# Designing a minibinder for a ribosomal L7Ae family protein

The target was a ribosomal L7Ae/L30e/S12e/Gadd45 family protein from Candidatus Stercoripulliclostridium.

Target sequence: MKQSIIDLLSADKVIGLRQVNRGIGDDAIRCVLIAADTEERIRRELTALCRSRGVPVRFVPSKEELGKAVGIDVDCATVGILKVRSAVSANGLSTETK

Starting binder: SRNMDKARILIHELKLSLAEVLKDDPGFAEEIASFFDDKMEKSKTAEEALVKISAYLKKVKAESSNPELKDLLQEYIEHIESFIQKIRNQ

Co-folded model of the target and the binder:
Amino acid sequence: MKQSIIDLLSADKVIGLRQVNRGIGDDAIRCVLIAADTEERIRRELTALCRSRGVPVRFVPSKEELGKAVGIDVDCATVGILKVRSAVSANGLSTETK
Amino acid sequence: SRNMDKARILIHELKLSLAEVLKDDPGFAEEIASFFDDKMEKSKTAEEALVKISAYLKKVKAESSNPELKDLLQEYIEHIESFIQKIRNQ
Repeated sequence: MKQSIIDLLSADKVIGLRQVNRGIGDDAIRCVLIAADTEERIRRELTALCRSRGVPVRFVPSKEELGKAVGIDVDCATVGILKVRSAVSANGLSTETK
Repeated sequence: SRNMDKARILIHELKLSLAEVLKDDPGFAEEIASFFDDKMEKSKTAEEALVKISAYLKKVKAESSNPELKDLLQEYIEHIESFIQKIRNQ
């Protein structure tokens, strides 16, 4: 069972194509959100990059809605959800996911 | 509102998953998606829309013999109900 997109929208993240590409290259991203109305070539290129690095992709309906959901005053094509830093408590208390 | 924007994002993701799970029955997928659109449009708050959508999904799940659909609906009922509780705690 995958993490709710509501929870991802509240997580630590980087905003915008440049920062997302950099974060993927730095192996810092655990999930990428992409607005469906992003220009097709950009969507395809970013999706392919994520696939090649094993980074899950989730789609959101529009740049306007993604921008509002993450609390910025501008349209947002993509967001990179940052990897959770190692914690002493086991987040995966065997409650994952069915 | 920001809750409504988040609700639209959650419901959009569910619609995409339904279209894939029900690819062999696109009329049923469209019927379900139309119910979501109606409640999202006519409700005054995200909570109002999500409560109605959750109740509807429970009925669809109970009436279905498609295990892939039942699993998908269970997952999103849980996500929707978790979000409703977060809204109520604001």

All structures and all changes in binding described here were computed, and none was checked by experiment.

## Helix 4 and the target's Ile6 and Asp7

Trial 1 swapped binder Phe83 to Ala and Lys86 to Val. Phe83 had rested against target Ile6, and Lys86 had formed a salt bridge with target Asp7. The variant scored below the starting design, which remained the current lead. Ala83 still reached Ile6, but Val86 only grazed the target, and binder Glu75 lost a hydrogen bond to the backbone of target Lys2. The missing charge pair and smaller nonpolar surface may both have mattered.

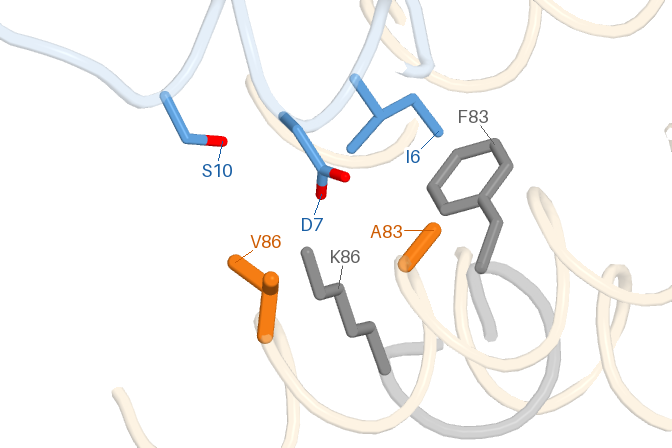
Phe83 to Ala and Lys86 to Val near target Ile6, Asp7 and Ser10, with old side chains gray, new ones orange and target residues blue. Dashes in these pictures mark polar contacts in a single prediction; the discussion ignores those that don't recur across predictions.

## Helix 1 and its neighbors on helix 4

Trial 2 changed binder Glu13 to Asn and Lys86 to Gln. Their salt-bridge partners had been target Arg58 and Asp7, respectively, and Glu13 had also touched target Ile5. The pair was predicted to be very damaging. No reliable binding pose emerged, plausibly because neutral amides cannot supply the attraction between opposite charges.

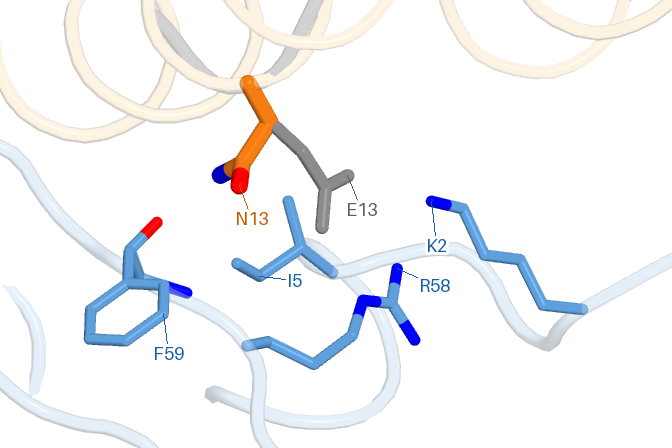
Glu13 to Asn, overlaid on the lead's pose, near target Ile5 and Arg58.

In trial 3, binder Ile9 and Glu75 both became Trp. Ile9 had nestled among target Ile5, Leu9, Val60, Pro61 and Glu65, while Glu75 had lain against target Met1 and Lys2, hydrogen-bonding to the latter's backbone. This design scored far below the current lead and could not be placed with confidence. Tryptophan may have been too bulky for either site.

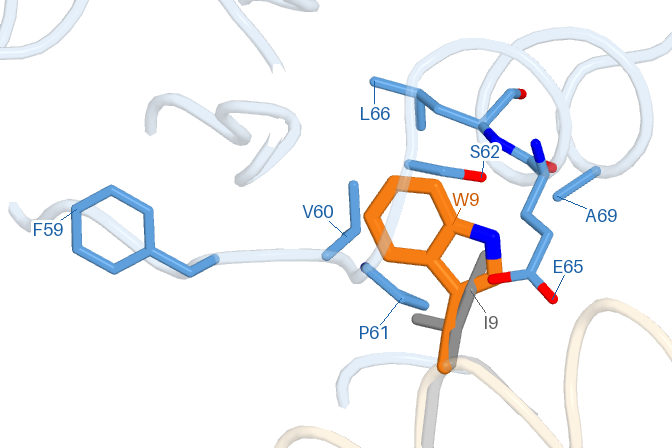
Ile9 to Trp, overlaid on the lead's pose, near target Val60, Pro61 and Glu65.

Trial 4 swapped binder Ile9 to Met and Leu10 to Val. Beside Ile9's largely nonpolar pocket, Leu10 had covered target Ile5 and Ile6. The prediction was severely damaging. Met9 gained target Leu66 and Ala69 but left Ile5 and Leu9, and the shorter Val10 kept only Ile6. Both had withdrawn from Ile5, suggesting that shape mattered as well as hydrophobicity.

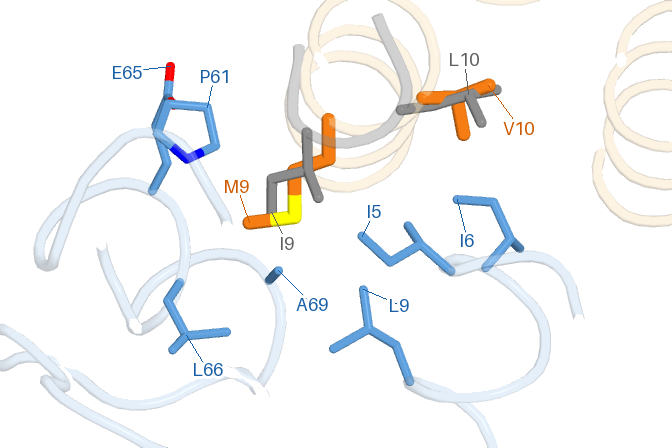
Ile9 to Met and Leu10 to Val near target Ile5, Ile6, Leu9 and Leu66.

Trial 5 made a single swap, binder Glu13 to Tyr, at the residue that touched target Ile5 and paired with Arg58. It scored far below the current lead. The complex had no dependable pose, and here position 13 alone was responsible. The lost negative charge was a likely cause, though the ring's bulk could have contributed.

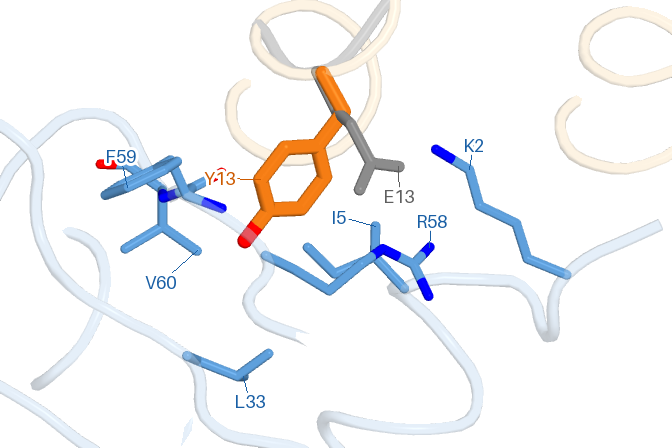
Glu13 to Tyr, overlaid on the lead's pose, near target Ile5, Arg58 and Phe59.

Trial 6 changed binder Lys6 to Trp and His79 to Leu. Lys6 had only brushed target Ile6, Leu9, Ser10 and Ala69, whereas His79 had touched target Ser4 and hydrogen-bonded to the Lys2 backbone. Together they were predicted to be highly damaging. The binder's placement became uncertain. Leucine's side chain cannot make that hydrogen bond, and tryptophan may have crowded the interface edge.

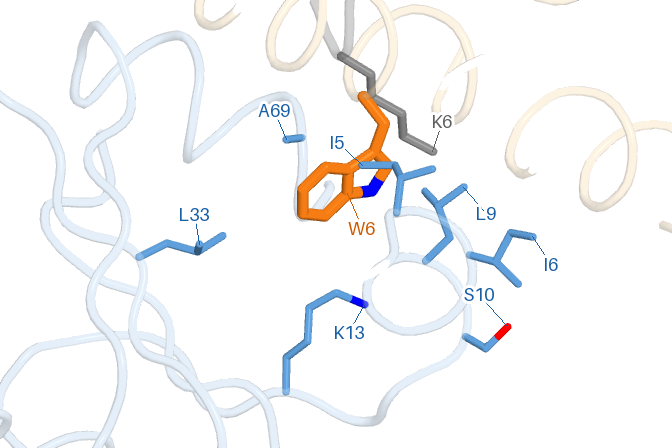
Lys6 to Trp near target Ile6, Leu9, Ser10 and Ala69.

Trial 7 combined binder Lys6 to Met, at that lightly touching edge, with Glu13 to Ile, at the partner of target Arg58. The result scored far below the current lead. No convincing pose was found. Since changing Glu13 alone had been enough to cause this, the trial said little about Met6.

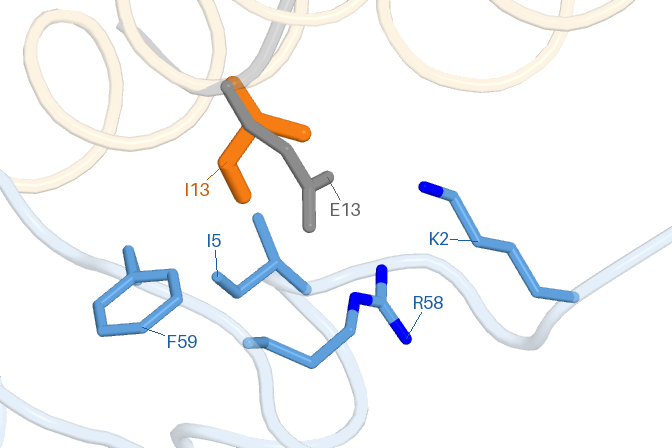
Glu13 to Ile, overlaid on the lead's pose, near target Ile5 and Arg58.

In trial 8, binder Leu10 went to Asp and His79 to Asn. Leu10 had shielded target Ile5 and Ile6, and His79 had held the target's Lys2 backbone. These swaps were predicted to be strongly damaging, leaving the pose unresolved. Burying a carboxylate against isoleucines is usually costly, and the shorter asparagine may not have reached the backbone.

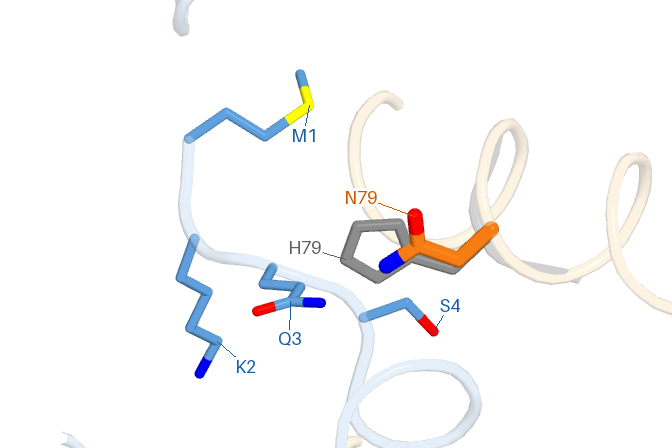
His79 to Asn, overlaid on the lead's pose, near target Met1 through Ser4.

Trial 9 swapped binder Arg2 to Glu and His79 to Tyr. Arg2 had skimmed target Lys68, Ala69 and Gly71, while His79 had engaged target Lys2 and Ser4. The variant scored far below the current lead. Tyr79 kept those contacts and added target Met1, Glu2 merely grazed Ala69, and binder Glu75 lost its hydrogen bond to the Lys2 backbone. The larger ring may have disturbed its neighbor, but the contacts did not explain so large a drop.

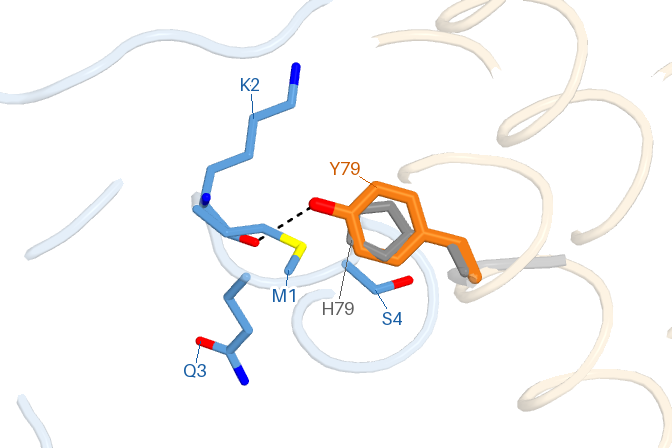
His79 to Tyr near target Met1, Lys2 and Ser4.

## Helix 1 along the target's Arg58 to Pro61 stretch

Trial 10 changed binder His12 to Phe and Ser17 to Ala. His12 had leaned on target Pro61, and Ser17 had made only glancing contact with target Lys2. The pair was predicted to be advantageous, and this design became the current lead. Phe12 spread across target Ala36, Phe59, Val60 and Pro61, while Ala17 made no lasting contact. A broad nonpolar ring probably suited this patch, although alanine might also have helped by stabilizing the helix.

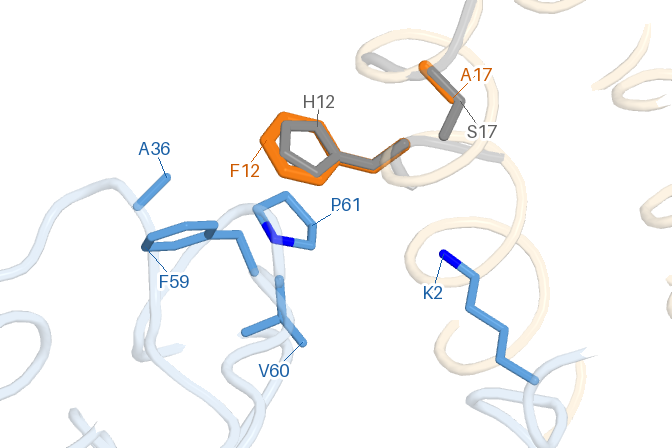
His12 to Phe and Ser17 to Ala near target Lys2, Ala36, Phe59 and Pro61.

Trial 11 swapped binder Phe12 to Ile and Glu13 to Gln. Phe12 had covered the patch around target Phe59, and Glu13 in this lead had bridged to both target Lys2 and Arg58. The design scored far below the current lead. It docked differently, with Ile12 on target Glu45 and Leu49 and Gln13 hydrogen-bonded to target Asn21. Without the ring and the charge, the original site had apparently lost its hold.

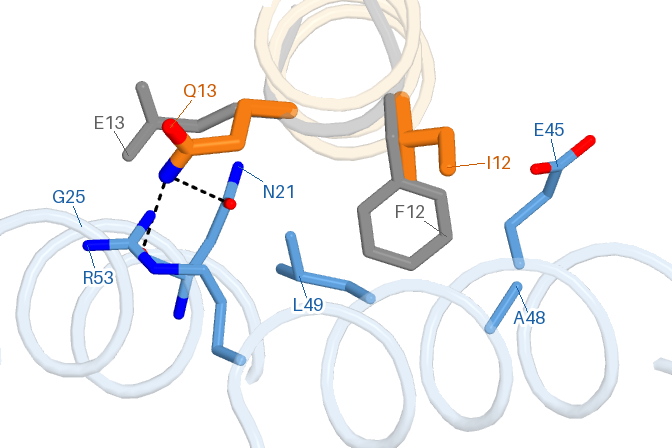
Phe12 to Ile and Glu13 to Gln near target Asn21, Glu45 and Leu49, with the earlier binder overlaid on the variant's pose.

Trial 12 changed binder Leu10 to Ile and Phe12 to Leu, at the residues covering target Ile5 and Ile6 and the Phe59 patch, respectively. A heavily damaging effect was predicted. Although both positions stayed nonpolar, no trustworthy pose remained. Isoleucine branches closer to the backbone than leucine, and leucine lacks a flat face, so either could have spoiled the fit.

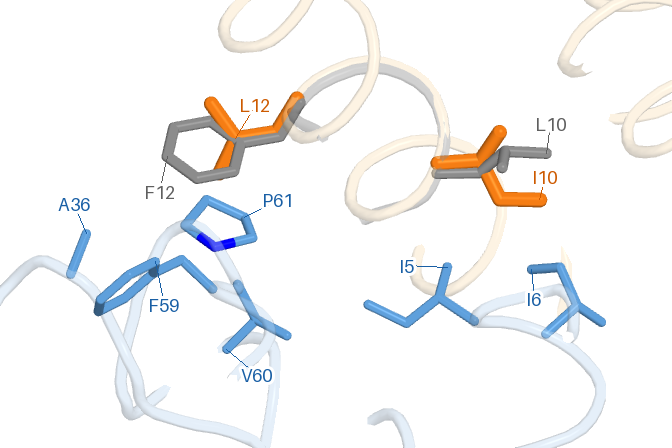
Leu10 to Ile and Phe12 to Leu, overlaid on the lead's pose, near target Ile5, Ile6 and Phe59.

In trial 13, binder Glu13 became Gln and Glu78 became Val. Glu13 had paired with target Lys2 and Arg58, and Glu78 had lain against target Met1. This variant scored far below the current lead, without a well-defined pose. Glutamine nearly matches glutamate in shape, which again pointed to charge at position 13, though Val78 may have shared the blame.

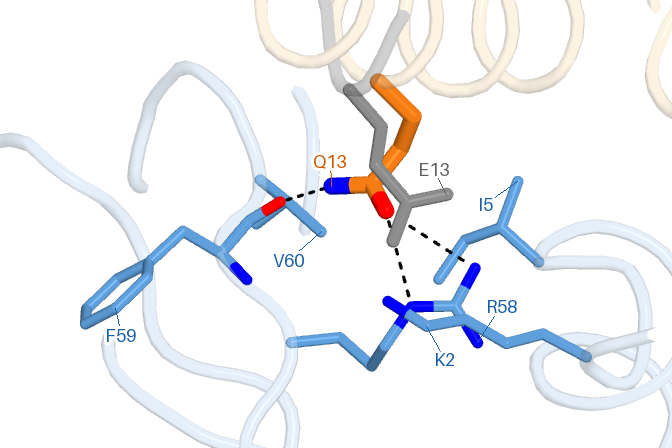
Glu13 to Gln near target Lys2, Ile5 and Arg58.

## The rim of the interface

Trial 14 swapped binder Arg2 to Ile and Lys86 to Arg. Arg2 had been in loose contact near target Lys68 and Ala69, and Lys86 had paired with target Asp7. The swaps were predicted to be tolerated, scoring about level with the current lead, and were not kept. Ile2 stayed peripheral, while Arg86 preserved the salt bridge and added a hydrogen bond to target Ser10. Either positive side chain seemed able to serve Asp7.

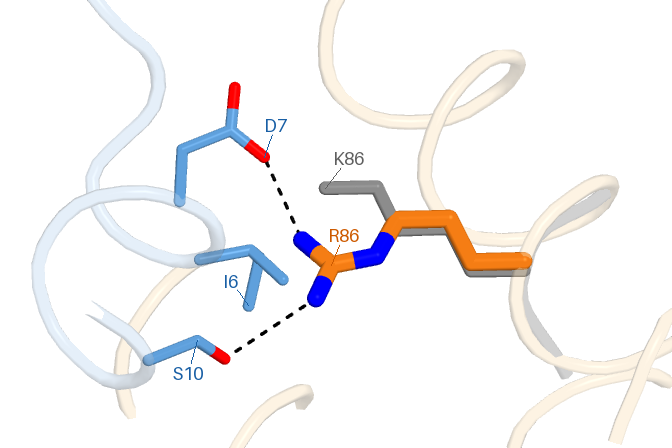
Lys86 to Arg near target Ile6, Asp7 and Ser10.

Trial 15 changed binder Tyr76 to Phe and Phe83 to Arg. Tyr76 had hydrogen-bonded to target Lys2, and Phe83 had sat against target Ile6. The combination was predicted to be very damaging, and the binder found no settled position. One swap removed a hydrogen-bonding hydroxyl and the other brought a charge to a nonpolar contact, so both were plausible causes.

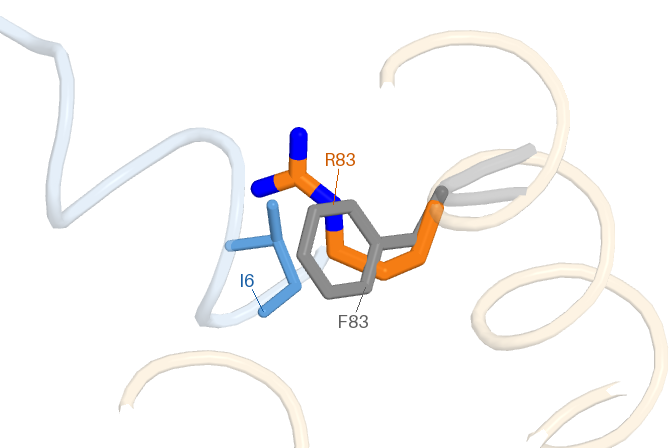
Phe83 to Arg, overlaid on the lead's pose, beside target Ile6.

Trial 16 swapped binder Phe12 to Tyr and Leu16 to Arg. Phe12 had spanned target Ala36 and Phe59 through Pro61, while Leu16 had scarcely reached Phe59. The variant scored above the current lead and replaced it. Tyr12 gave up Ala36 but kept the rest, and Arg16 now lay against Phe59. Arginine's long chain and flat, charged tip can suit an exposed aromatic ring, although neither swap was tested alone.

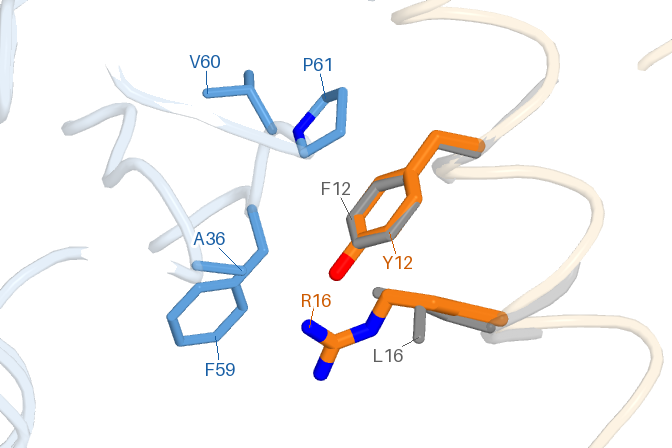
Phe12 to Tyr and Leu16 to Arg near target Ala36, Phe59, Val60 and Pro61.

Trial 17 changed only binder Lys6 to Leu, where the lysine in this lead had rested on target Leu9. The swap was predicted to be advantageous and was carried forward. Leu6 only brushed target Ile6, Leu9 and Ala69. Elsewhere, binder His79 packed more closely on target Lys2, and binder Asp5 left target Lys68. These contacts did not explain the gain well, but a medium-sized, uncharged residue may have suited the nonpolar surroundings.

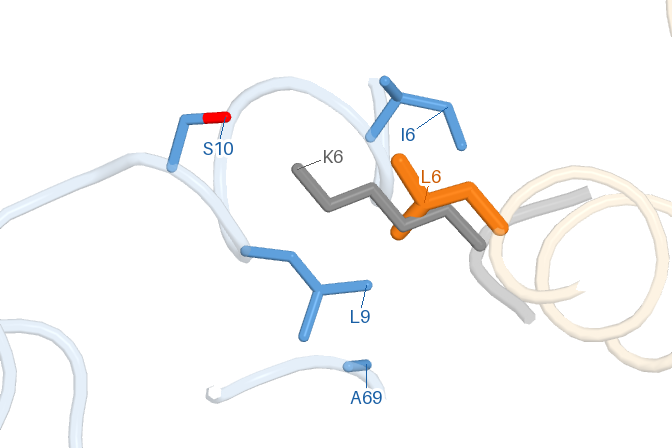
Lys6 to Leu near target Ile6, Leu9, Ser10 and Ala69.

## What the target wants from a binder

The best design came from trial 17 and carried Leu6, Tyr12, Arg16 and Ala17. It scored far above the starting binder, with a confidently predicted interface.

Final binder: SRNMDLARILIYELKRALAEVLKDDPGFAEEIASFFDDKMEKSKTAEEALVKISAYLKKVKAESSNPELKDLLQEYIEHIESFIQKIRNQ

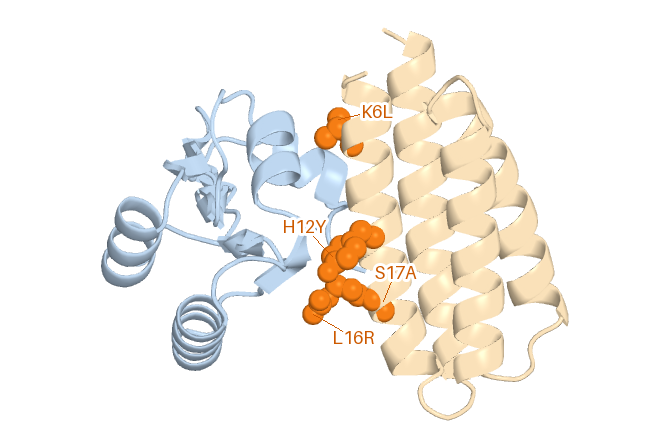
The final complex, with the target pale blue, the binder pale orange and side chains that differ from the start as orange spheres.

On binder helix 1, the predictions favored Ile9 and Leu10 over the nonpolar surface around target Ile5, Ile6 and Leu9. They also favored Glu13 opposite target Arg58, and Phe or Tyr at position 12 against target Phe59, Val60 and Pro61. At the rim, Leu6 helped, and Arg16 was favored together with Tyr12.

On helix 4, they favored keeping Glu75, Tyr76 and His79 as hydrogen-bond partners for target Lys2, Phe83 against target Ile6, and Lys or Arg at position 86 for target Asp7. This evidence came from paired swaps, so the individual roles were less certain.

The predictions argued most consistently against removing the negative charge at binder position 13. They also disfavored designs that put charges against target Ile5 or Ile6, reshaped binder residues 9 and 10, or replaced the ring at position 12 with an aliphatic side chain.